# Designing a minibinder against a bacterial Peptidase M48 domain-containing protein

Target sequence: MSISTNKLFNNHTSDNIFQEFEQRFRSILYQKYTHLSALCIDCYTVSQYKLQENVPLIEGLSNDTFAYSIDVKSDGVQRAVFVAIILSPELYELFKFTEMEKMAAIAHEVGHIIHYFNEALSTAGTMIIEIKADEVAAKLGLAEPLKSVLHKLKSSKRYSKEQCQLMDLRIQMLNYYNVS

Starting binder: MEEKFKFVDKLRELLEKYEPQFDDELESYFDELYDLVENGASRDEIWDVVLEAVEYFYIKKYLGR

Folding the sequences together gives this model.
């Protein structure tokens, strides 16, 4: 066993999903995205994050958020990157997400963190940013659970016509990765 | 329909549901996609053109530019 202390997640929740995700996918992620090993991703629930005193406020964080990633740089001499995944357990329970579907949602958010520092993507349309995050999940073998998440969201009738059309496009792009 | 074009055909079908008349630029992206698939281009090369087409579509359809 390596004596490395590098962890993908600093999990503040009571949910074991992040440890299970890390056990399964950390090696593959570090192989494919070597810069990720320089980060440690803080993990919170929505309610837990809102109660934290020493983390950035996120305007508009709501019960509708599955997982969310942020990056915050401290001022001054020391530069620090704060990246977090923020879960909405209410939505996971509402939609009856399986463990693999939860992992696919987490992988999508890890994808946002992986691509955060790409300035071309930071100015791209919202859809390209989402598709690139989906690509990370697909490369981990999670395309099918991610498509299942998107189908469940569409079926819920909680989303606008435009939101559902964009989910259709994401599903089609994920189908590209499923072609055997 | 040939199996190798299945993805490009399904993508075209989806976009046509939202925008039944492609402009010349979007048609050009699909012409390029069909050529790449026909000529056995790599998965990455096809994917890059797919992303350009989708970005163009999204900007024109939803951002109004």
């Amino acid at each position: 066993m390596s004596i490395s202390t590098n962890k993908l997640f600093n999990n503040h929740t009571s949910d074991n999903i992040f440890q299970e995700f890390e056990q399964r996918f950390r090696s593959i992620l570090y192989q494919k995205y070597t810069h990720l090993s320089a980060l440690c991703i803080d993990c919170y629930t929505v309610s837990q994050y809102k109660l934290q005193e020493n983390v950035p406020l996120i305007e508009g964080l709501s019960n509708d958020t599955f997982a969310y990633s942020i990056d915050v740089k401290s001022d001054g001499v020391q530069r620090a990157v704060f990246v977090a995944i923020i879960l909405s357990p209410e939505l996971y329970e509402l939609f009856k997400f399986t463990e693999m579907e939860k992992m696919a949602a987490i992988a999508h958010e890890v994808g946002h963190i992986i691509h955060y520092f790409n300035e071309a993507l930071s100015t791209a349309g919202t859809m390209i940013i989402e598709i690139k995050a989906d690509e990370v999940a697909a490369k981990l073998g999670l395309a099918e659970p991610l498509k299942s998440v998107l189908h469940k969201l569409k079926s819920s009738k909680r989303y606008s016509k435009e939101q559902c059309q964009l989910m259709d496009l994401r599903i089609q792009m994920l189908n590209y990765y499923n072609v055997s | 329909m040939e199996e190798k074009f299945k993805f490009v055909d399904k993508l075209r079908e989806l976009l046509e549901k939202y925008e039944p008349q492609f402009d010349d630029e979007l048609e050009s992206y699909f012409d390029e996609l069909y050529d790449l698939v026909e000529n056995g281009a790599s998965r990455d090369e096809i994917w890059d053109v797919v992303l350009e087409a989708v970005e163009y579509f999204y900007i024109k359809k939803y951002l109004g530019r």

All structures here are computer models, and all effects on binding are predicted from them rather than measured.

## Step 1

Problem: What does Y58E, in the binder's third helix, do to the starting design?

Solution: The modelled interaction gets stronger, and the edit is kept. Tyr58 rested against the target's Gly125 and Met127. Glutamate preserves those contacts and adds hydrogen bonds to the backbone of Thr126, Met127 and Ile128. These residues begin a target helix, where exposed backbone NH groups probably welcome a carboxylate.

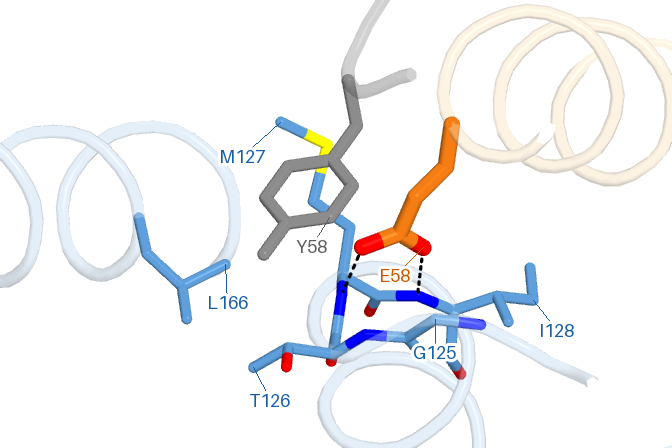
Y58E beside target Gly125 to Ile128, with the old side chain gray, the new one orange and target residues blue. Here and below, any dashes link polar atoms that lie close in one sampled model; a bond that most other predictions lack is treated as absent in the text.

## Step 2

Problem: How does L14F, in the binder's first helix, compare with the best design so far?

Solution: It is computed to be unfavorable, so leucine stays. Leu14 touched target Asp168, Leu169 and Gln172, whereas phenylalanine meets Gln165 and Leu169. Binder Tyr18 also loses its contacts with target Met127 and Leu166, suggesting that the ring crowds its neighbor.

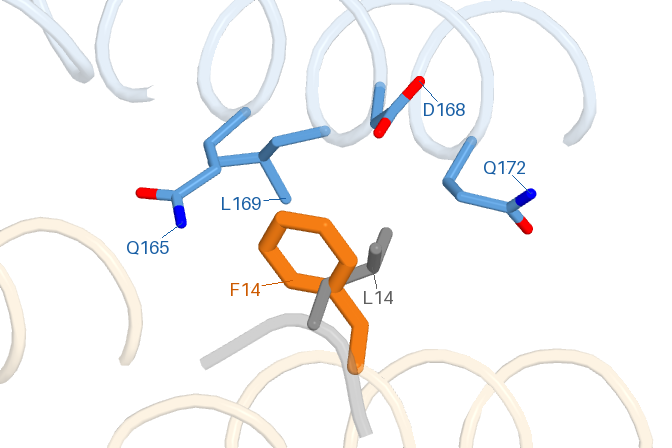
L14F with target Gln165, Asp168, Leu169 and Gln172.

## Step 3

Problem: What comes of V54F in the binder's third helix?

Solution: The modelled interaction weakens, and valine remains. Val54 touched target Met127, while phenylalanine also reaches Ile128, Ile131, Leu169 and Met173. The added hydrophobic contacts do not explain the loss, though the ring may fit too tightly.

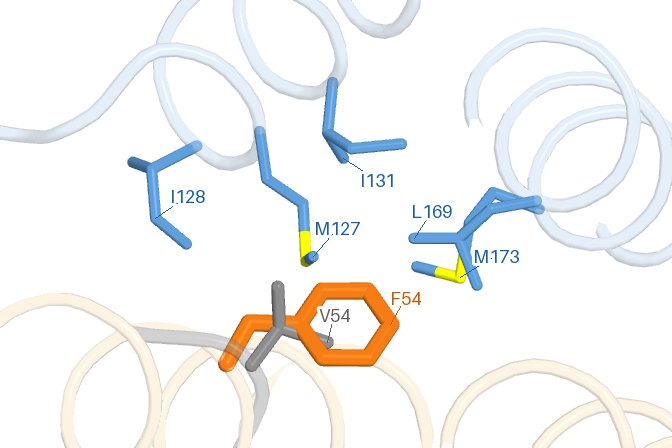
V54F with target Met127, Ile128, Ile131, Leu169 and Met173.

## Step 4

Problem: How does L14V, which shortens this binder side chain, fare?

Solution: Predicted binding is about the same, and the edit is not adopted. Valine still meets target Asp168 and Leu169 but no longer reaches Gln172, a contact that seems dispensable here.

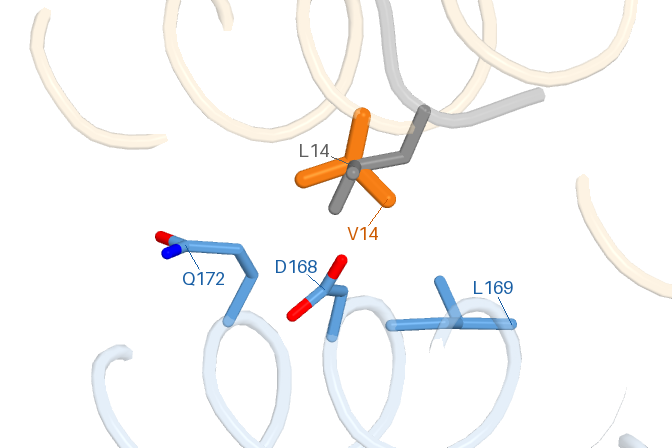
L14V with target Asp168, Leu169 and Gln172.

## Step 5

Problem: What is the effect of Y18I in the binder's first helix?

Solution: The result is expected to be a stronger binder and becomes the best design so far. Tyr18 touched target Met127 and Gln165 and hydrogen-bonded to the Leu166 backbone. Isoleucine retains only Gln165, while binder Tyr62 now meets target Met127. The smaller side chain may let its neighbors settle more comfortably.

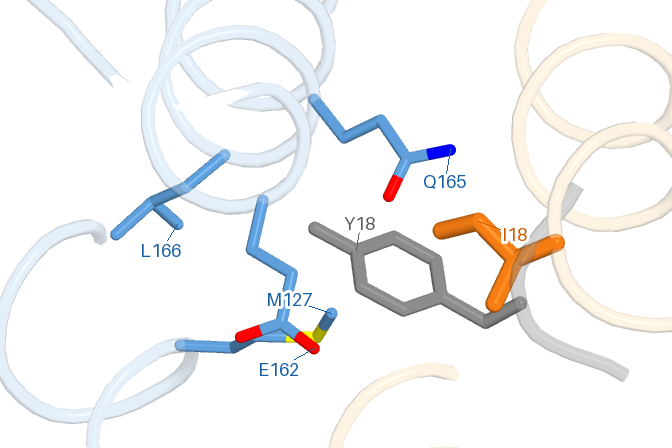
Y18I with target Met127, Glu162, Gln165 and Leu166.

## Step 6

Problem: What happens when L14M gives the binder a longer, more flexible side chain?

Solution: The modelled interaction gets weaker, so the edit is dropped. Methionine adds target Leu169 to leucine's current partners, Asp168 and Gln172. However, binder Phe7 loses target Gln172 and binder Val54 loses target Ile128, which may outweigh the gain.

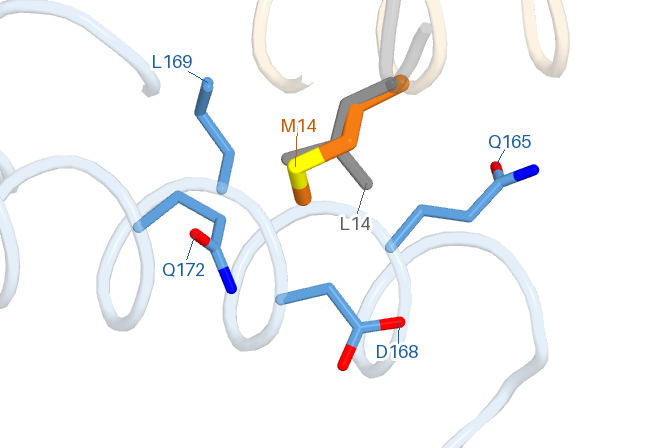
L14M with target Gln165, Asp168, Leu169 and Gln172.

## Step 7

Problem: What follows from E55Q, which removes a charge from the binder's third helix?

Solution: The edit is computed to be roughly neutral, and Glu55 stays. Both side chains lie against target Ile128, so their similar shape probably matters more than charge.

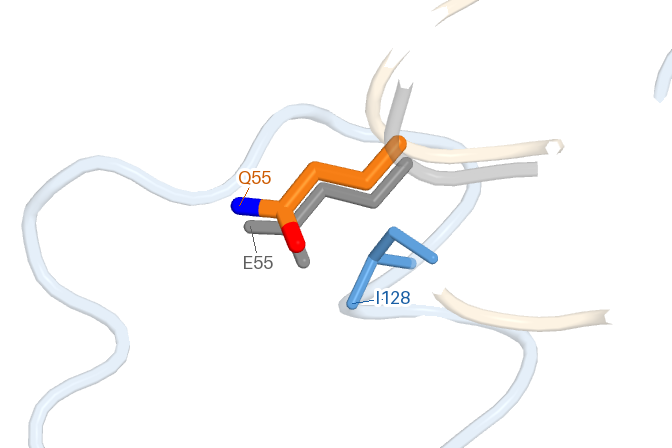
E55Q with target Ile128.

## Step 8

Problem: How does the binder respond to V50R in its third helix?

Solution: It is expected to be a weaker binder, and Val50 is retained. Arginine keeps valine's contact with target Met173, reaches Tyr176 and hydrogen-bonds to the Gln172 backbone. Meanwhile, binder Phe7 loses target Gln172 and Met173, and binder Arg43 loses its bond to the target's Tyr176 backbone. The long, charged side chain appears to displace useful neighbors.

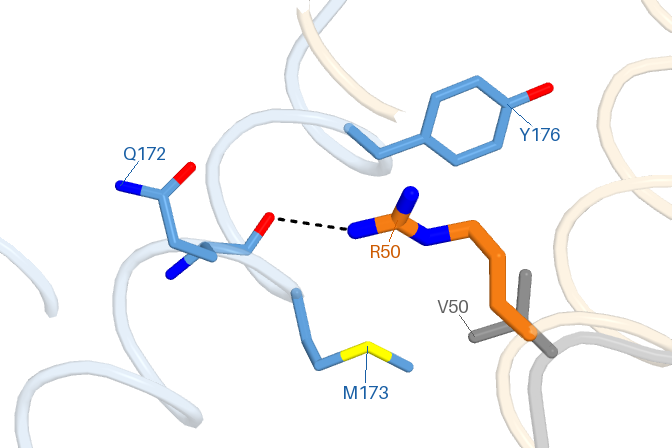
V50R with target Gln172, Met173 and Tyr176.

## Step 9

Problem: What happens when E58L makes this binder position hydrophobic?

Solution: The modelled interaction is essentially unchanged, so glutamate remains. Leucine gives up the hydrogen bonds to the target backbone and instead nestles against Met127, Ile128 and Leu169. Nonpolar packing apparently compensates, offering another way to occupy this site.

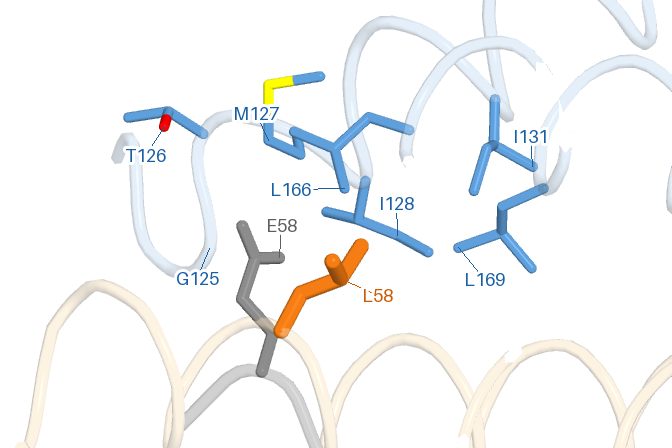
E58L with target Gly125 to Ile128 and Leu169.

## Step 10

Problem: How does a small polar side chain, introduced by L14T, affect the binder?

Solution: The edit is computed to be favorable and is carried forward. Threonine touches target Asp168 and Gln172, as leucine did, plus Leu169. Methionine had the same partners, so contacts alone do not explain the gain. A compact side chain with both a methyl and a hydroxyl may suit this partly polar surface.

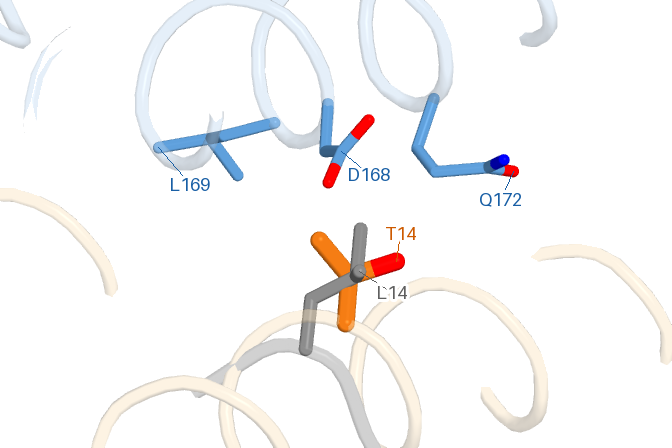
L14T with target Asp168, Leu169 and Gln172.

## Step 11

Problem: What does F7L do in the binder's first helix?

Solution: It weakens the modelled interaction, and Phe7 stays. Phenylalanine lay against target Met173 and Tyr176; leucine keeps Tyr176 but trades Met173 for Asn175. The ring probably spans the methionine and tyrosine more effectively.

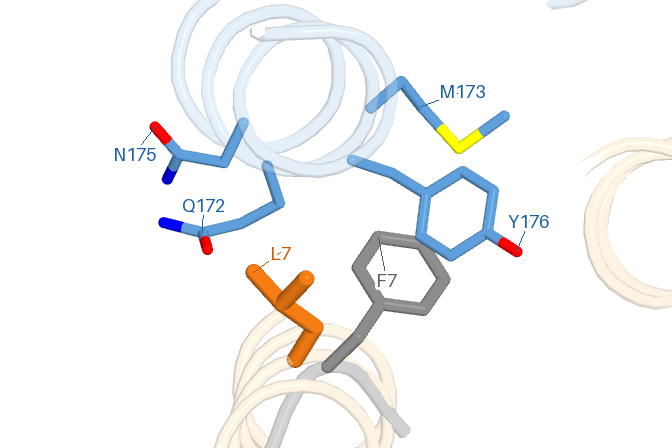
F7L with target Gln172, Met173, Asn175 and Tyr176.

## Step 12

Problem: What results from R43D, a charge reversal in the binder's third helix?

Solution: The modelled interaction strengthens, making this the best design so far. The binder's backbone still hydrogen-bonds to target Tyr176, but arginine's other contacts there give way to aspartate's contact with Ser180. Binder Glu3 and Lys4 now reach target Val179, and binder Phe7 meets target Asn175. The end of the target chain seems to sit closer.

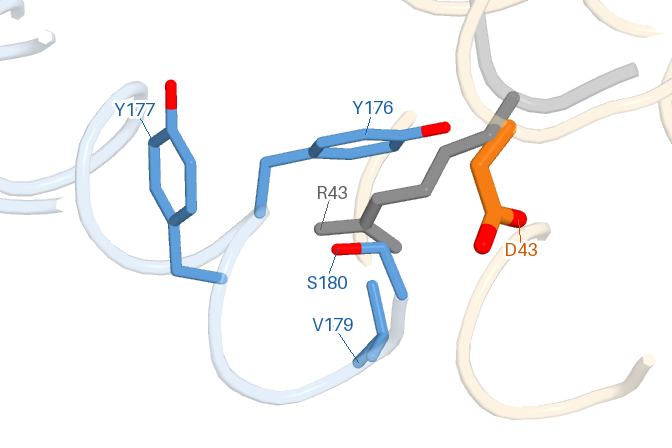
R43D with target Tyr176, Tyr177, Val179 and Ser180.

## Step 13

Problem: How does W47M, in the binder's third helix, turn out?

Solution: A weaker binder is expected, so Trp47 remains. Methionine preserves contact with target Met173 and Tyr176 and adds Tyr177, but cannot replace tryptophan's hydrogen bond to Glu135. The indole's pairing of a broad surface with an NH donor is probably what suits this site.

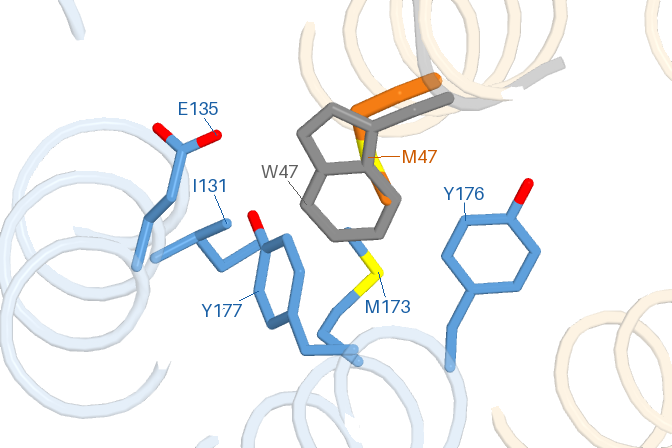
W47M with target Glu135, Met173, Tyr176 and Tyr177.

## Step 14

Problem: What is the effect of I18G, which removes this binder side chain?

Solution: The modelled interaction gets much weaker, and isoleucine is retained. Ile18 leaned on target Gln165, whereas glycine makes no lasting contact. Glycine also favors helices poorly, so it may loosen the binder's first helix.

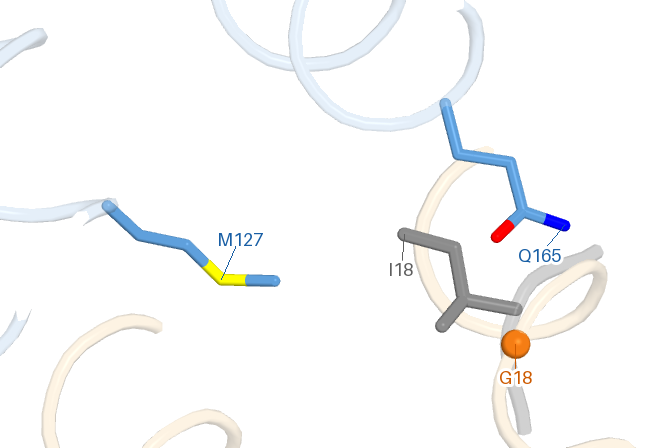
I18G with target Met127 and Gln165.

## Step 15

Problem: How does the binder fare with a small, neutral residue from D43S?

Solution: The edit is computed to be unfavorable and is set aside. Serine keeps the backbone bond to target Tyr176 and rests on that residue instead of Ser180. The binder's first helix loses target Val179 and Asn175, suggesting that aspartate contributes more than shortness, perhaps through its charge.

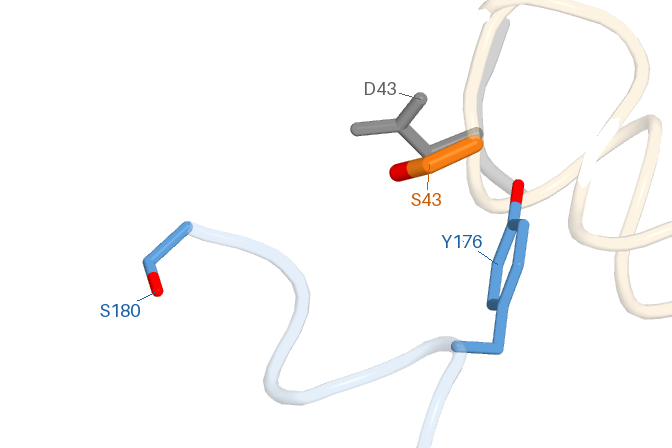
D43S with target Tyr176 and Ser180.

## Step 16

Problem: What comes of K17Q in the binder's first helix?

Solution: Predicted binding holds about level, and Lys17 stays. Either side chain only grazes target Gln165, which probably leaves little to gain or lose.

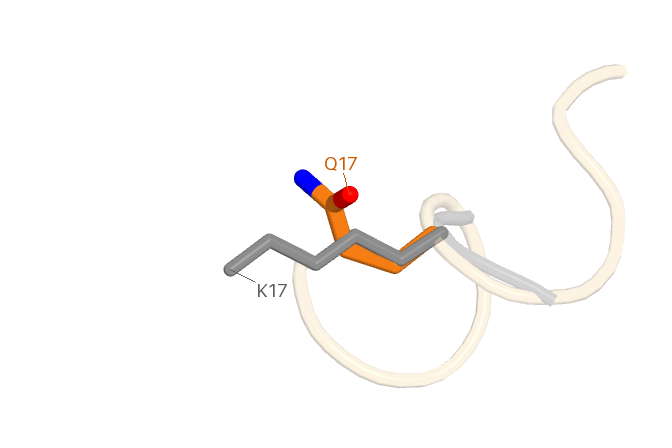
K17Q, with no target residue near enough to be drawn.

## Step 17

Problem: What happens when E58A trims this binder side chain to a methyl group?

Solution: The modelled interaction gets weaker, so Glu58 is kept. Alanine loses the hydrogen bonds to target Thr126, Met127 and Ile128 and only brushes Met127. Unlike leucine, it seems too small to compensate through packing.

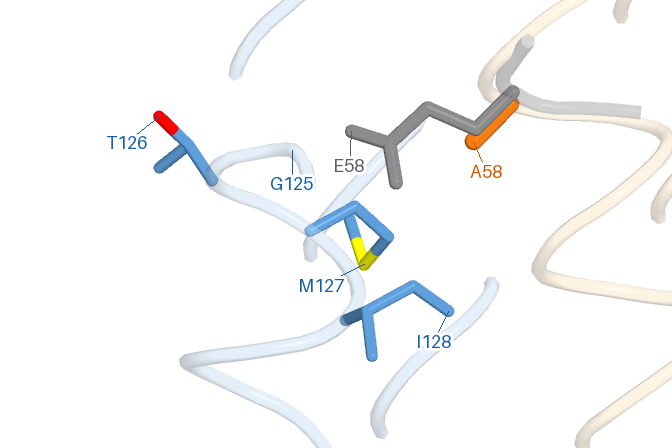
E58A with target Gly125 to Ile128.

## Step 18

Problem: What does the charge reversal E58K do to the binder?

Solution: It is computed to be strongly unfavorable and is discarded. No reliable bound arrangement emerges, so lysine's contacts are unknown. A positive charge is plausibly a poor match for the start of the target helix, where glutamate accepted hydrogen bonds.

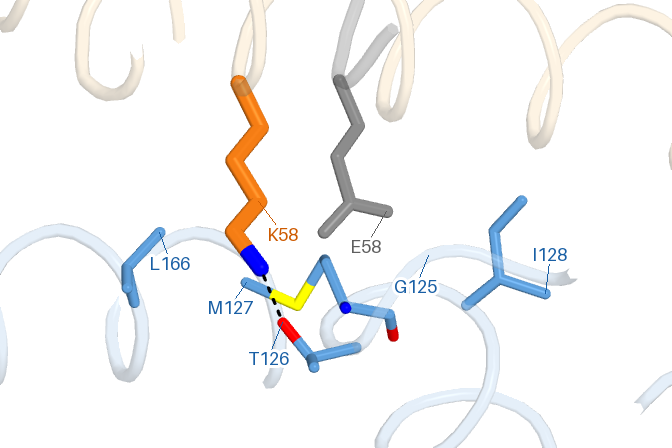
E58K with target Gly125 to Ile128 and Leu166.

## The best design

The best design overall combines Y58E, Y18I, L14T and R43D. It is expected to be a much stronger binder than the starting design, and its interface is predicted with confidence.

Final binder: MEEKFKFVDKLRETLEKIEPQFDDELESYFDELYDLVENGASDDEIWDVVLEAVEYFEIKKYLGR

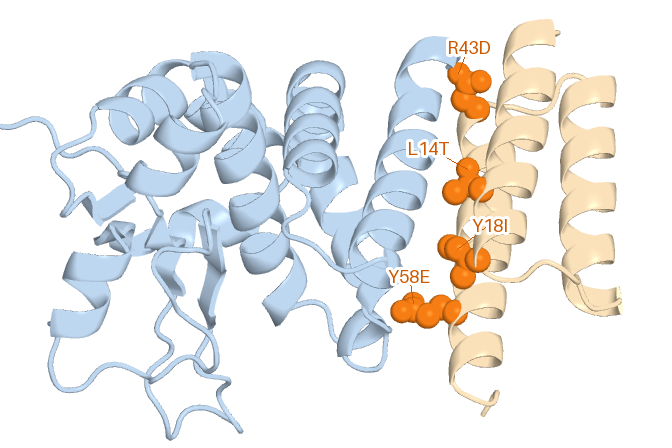
The whole final complex, with the target pale blue, the binder pale orange and the side chains changed by L14T, Y18I, R43D and Y58E as orange spheres.

## What this target wants from a binder

The predictions favor hydrophobic cover for the target's Met173 and Tyr176, supplied by binder Phe7, Ile46, Trp47, Val50 and Val54. Aromatic rings are preferred at positions 7 and 47, with Trp47 also bonding to target Glu135, while compact valines suit positions 50 and 54.

At binder position 58, they favor glutamate to accept hydrogen bonds from the target backbone at Thr126 to Ile128, although leucine does about as well. Along target Gln165 to Leu169, the preferred binder residues are a small, polar Thr14 and a branched, nonpolar Ile18. Binder Asp43 suits the end of the target chain.

The models argue against lysine or alanine at binder position 58, glycine at 18, tyrosine at either, and long or bulky replacements at 14, 50 and 54. Extra contacts alone do not ensure stronger predicted binding, so each side chain is best judged together with its effect on its neighbors.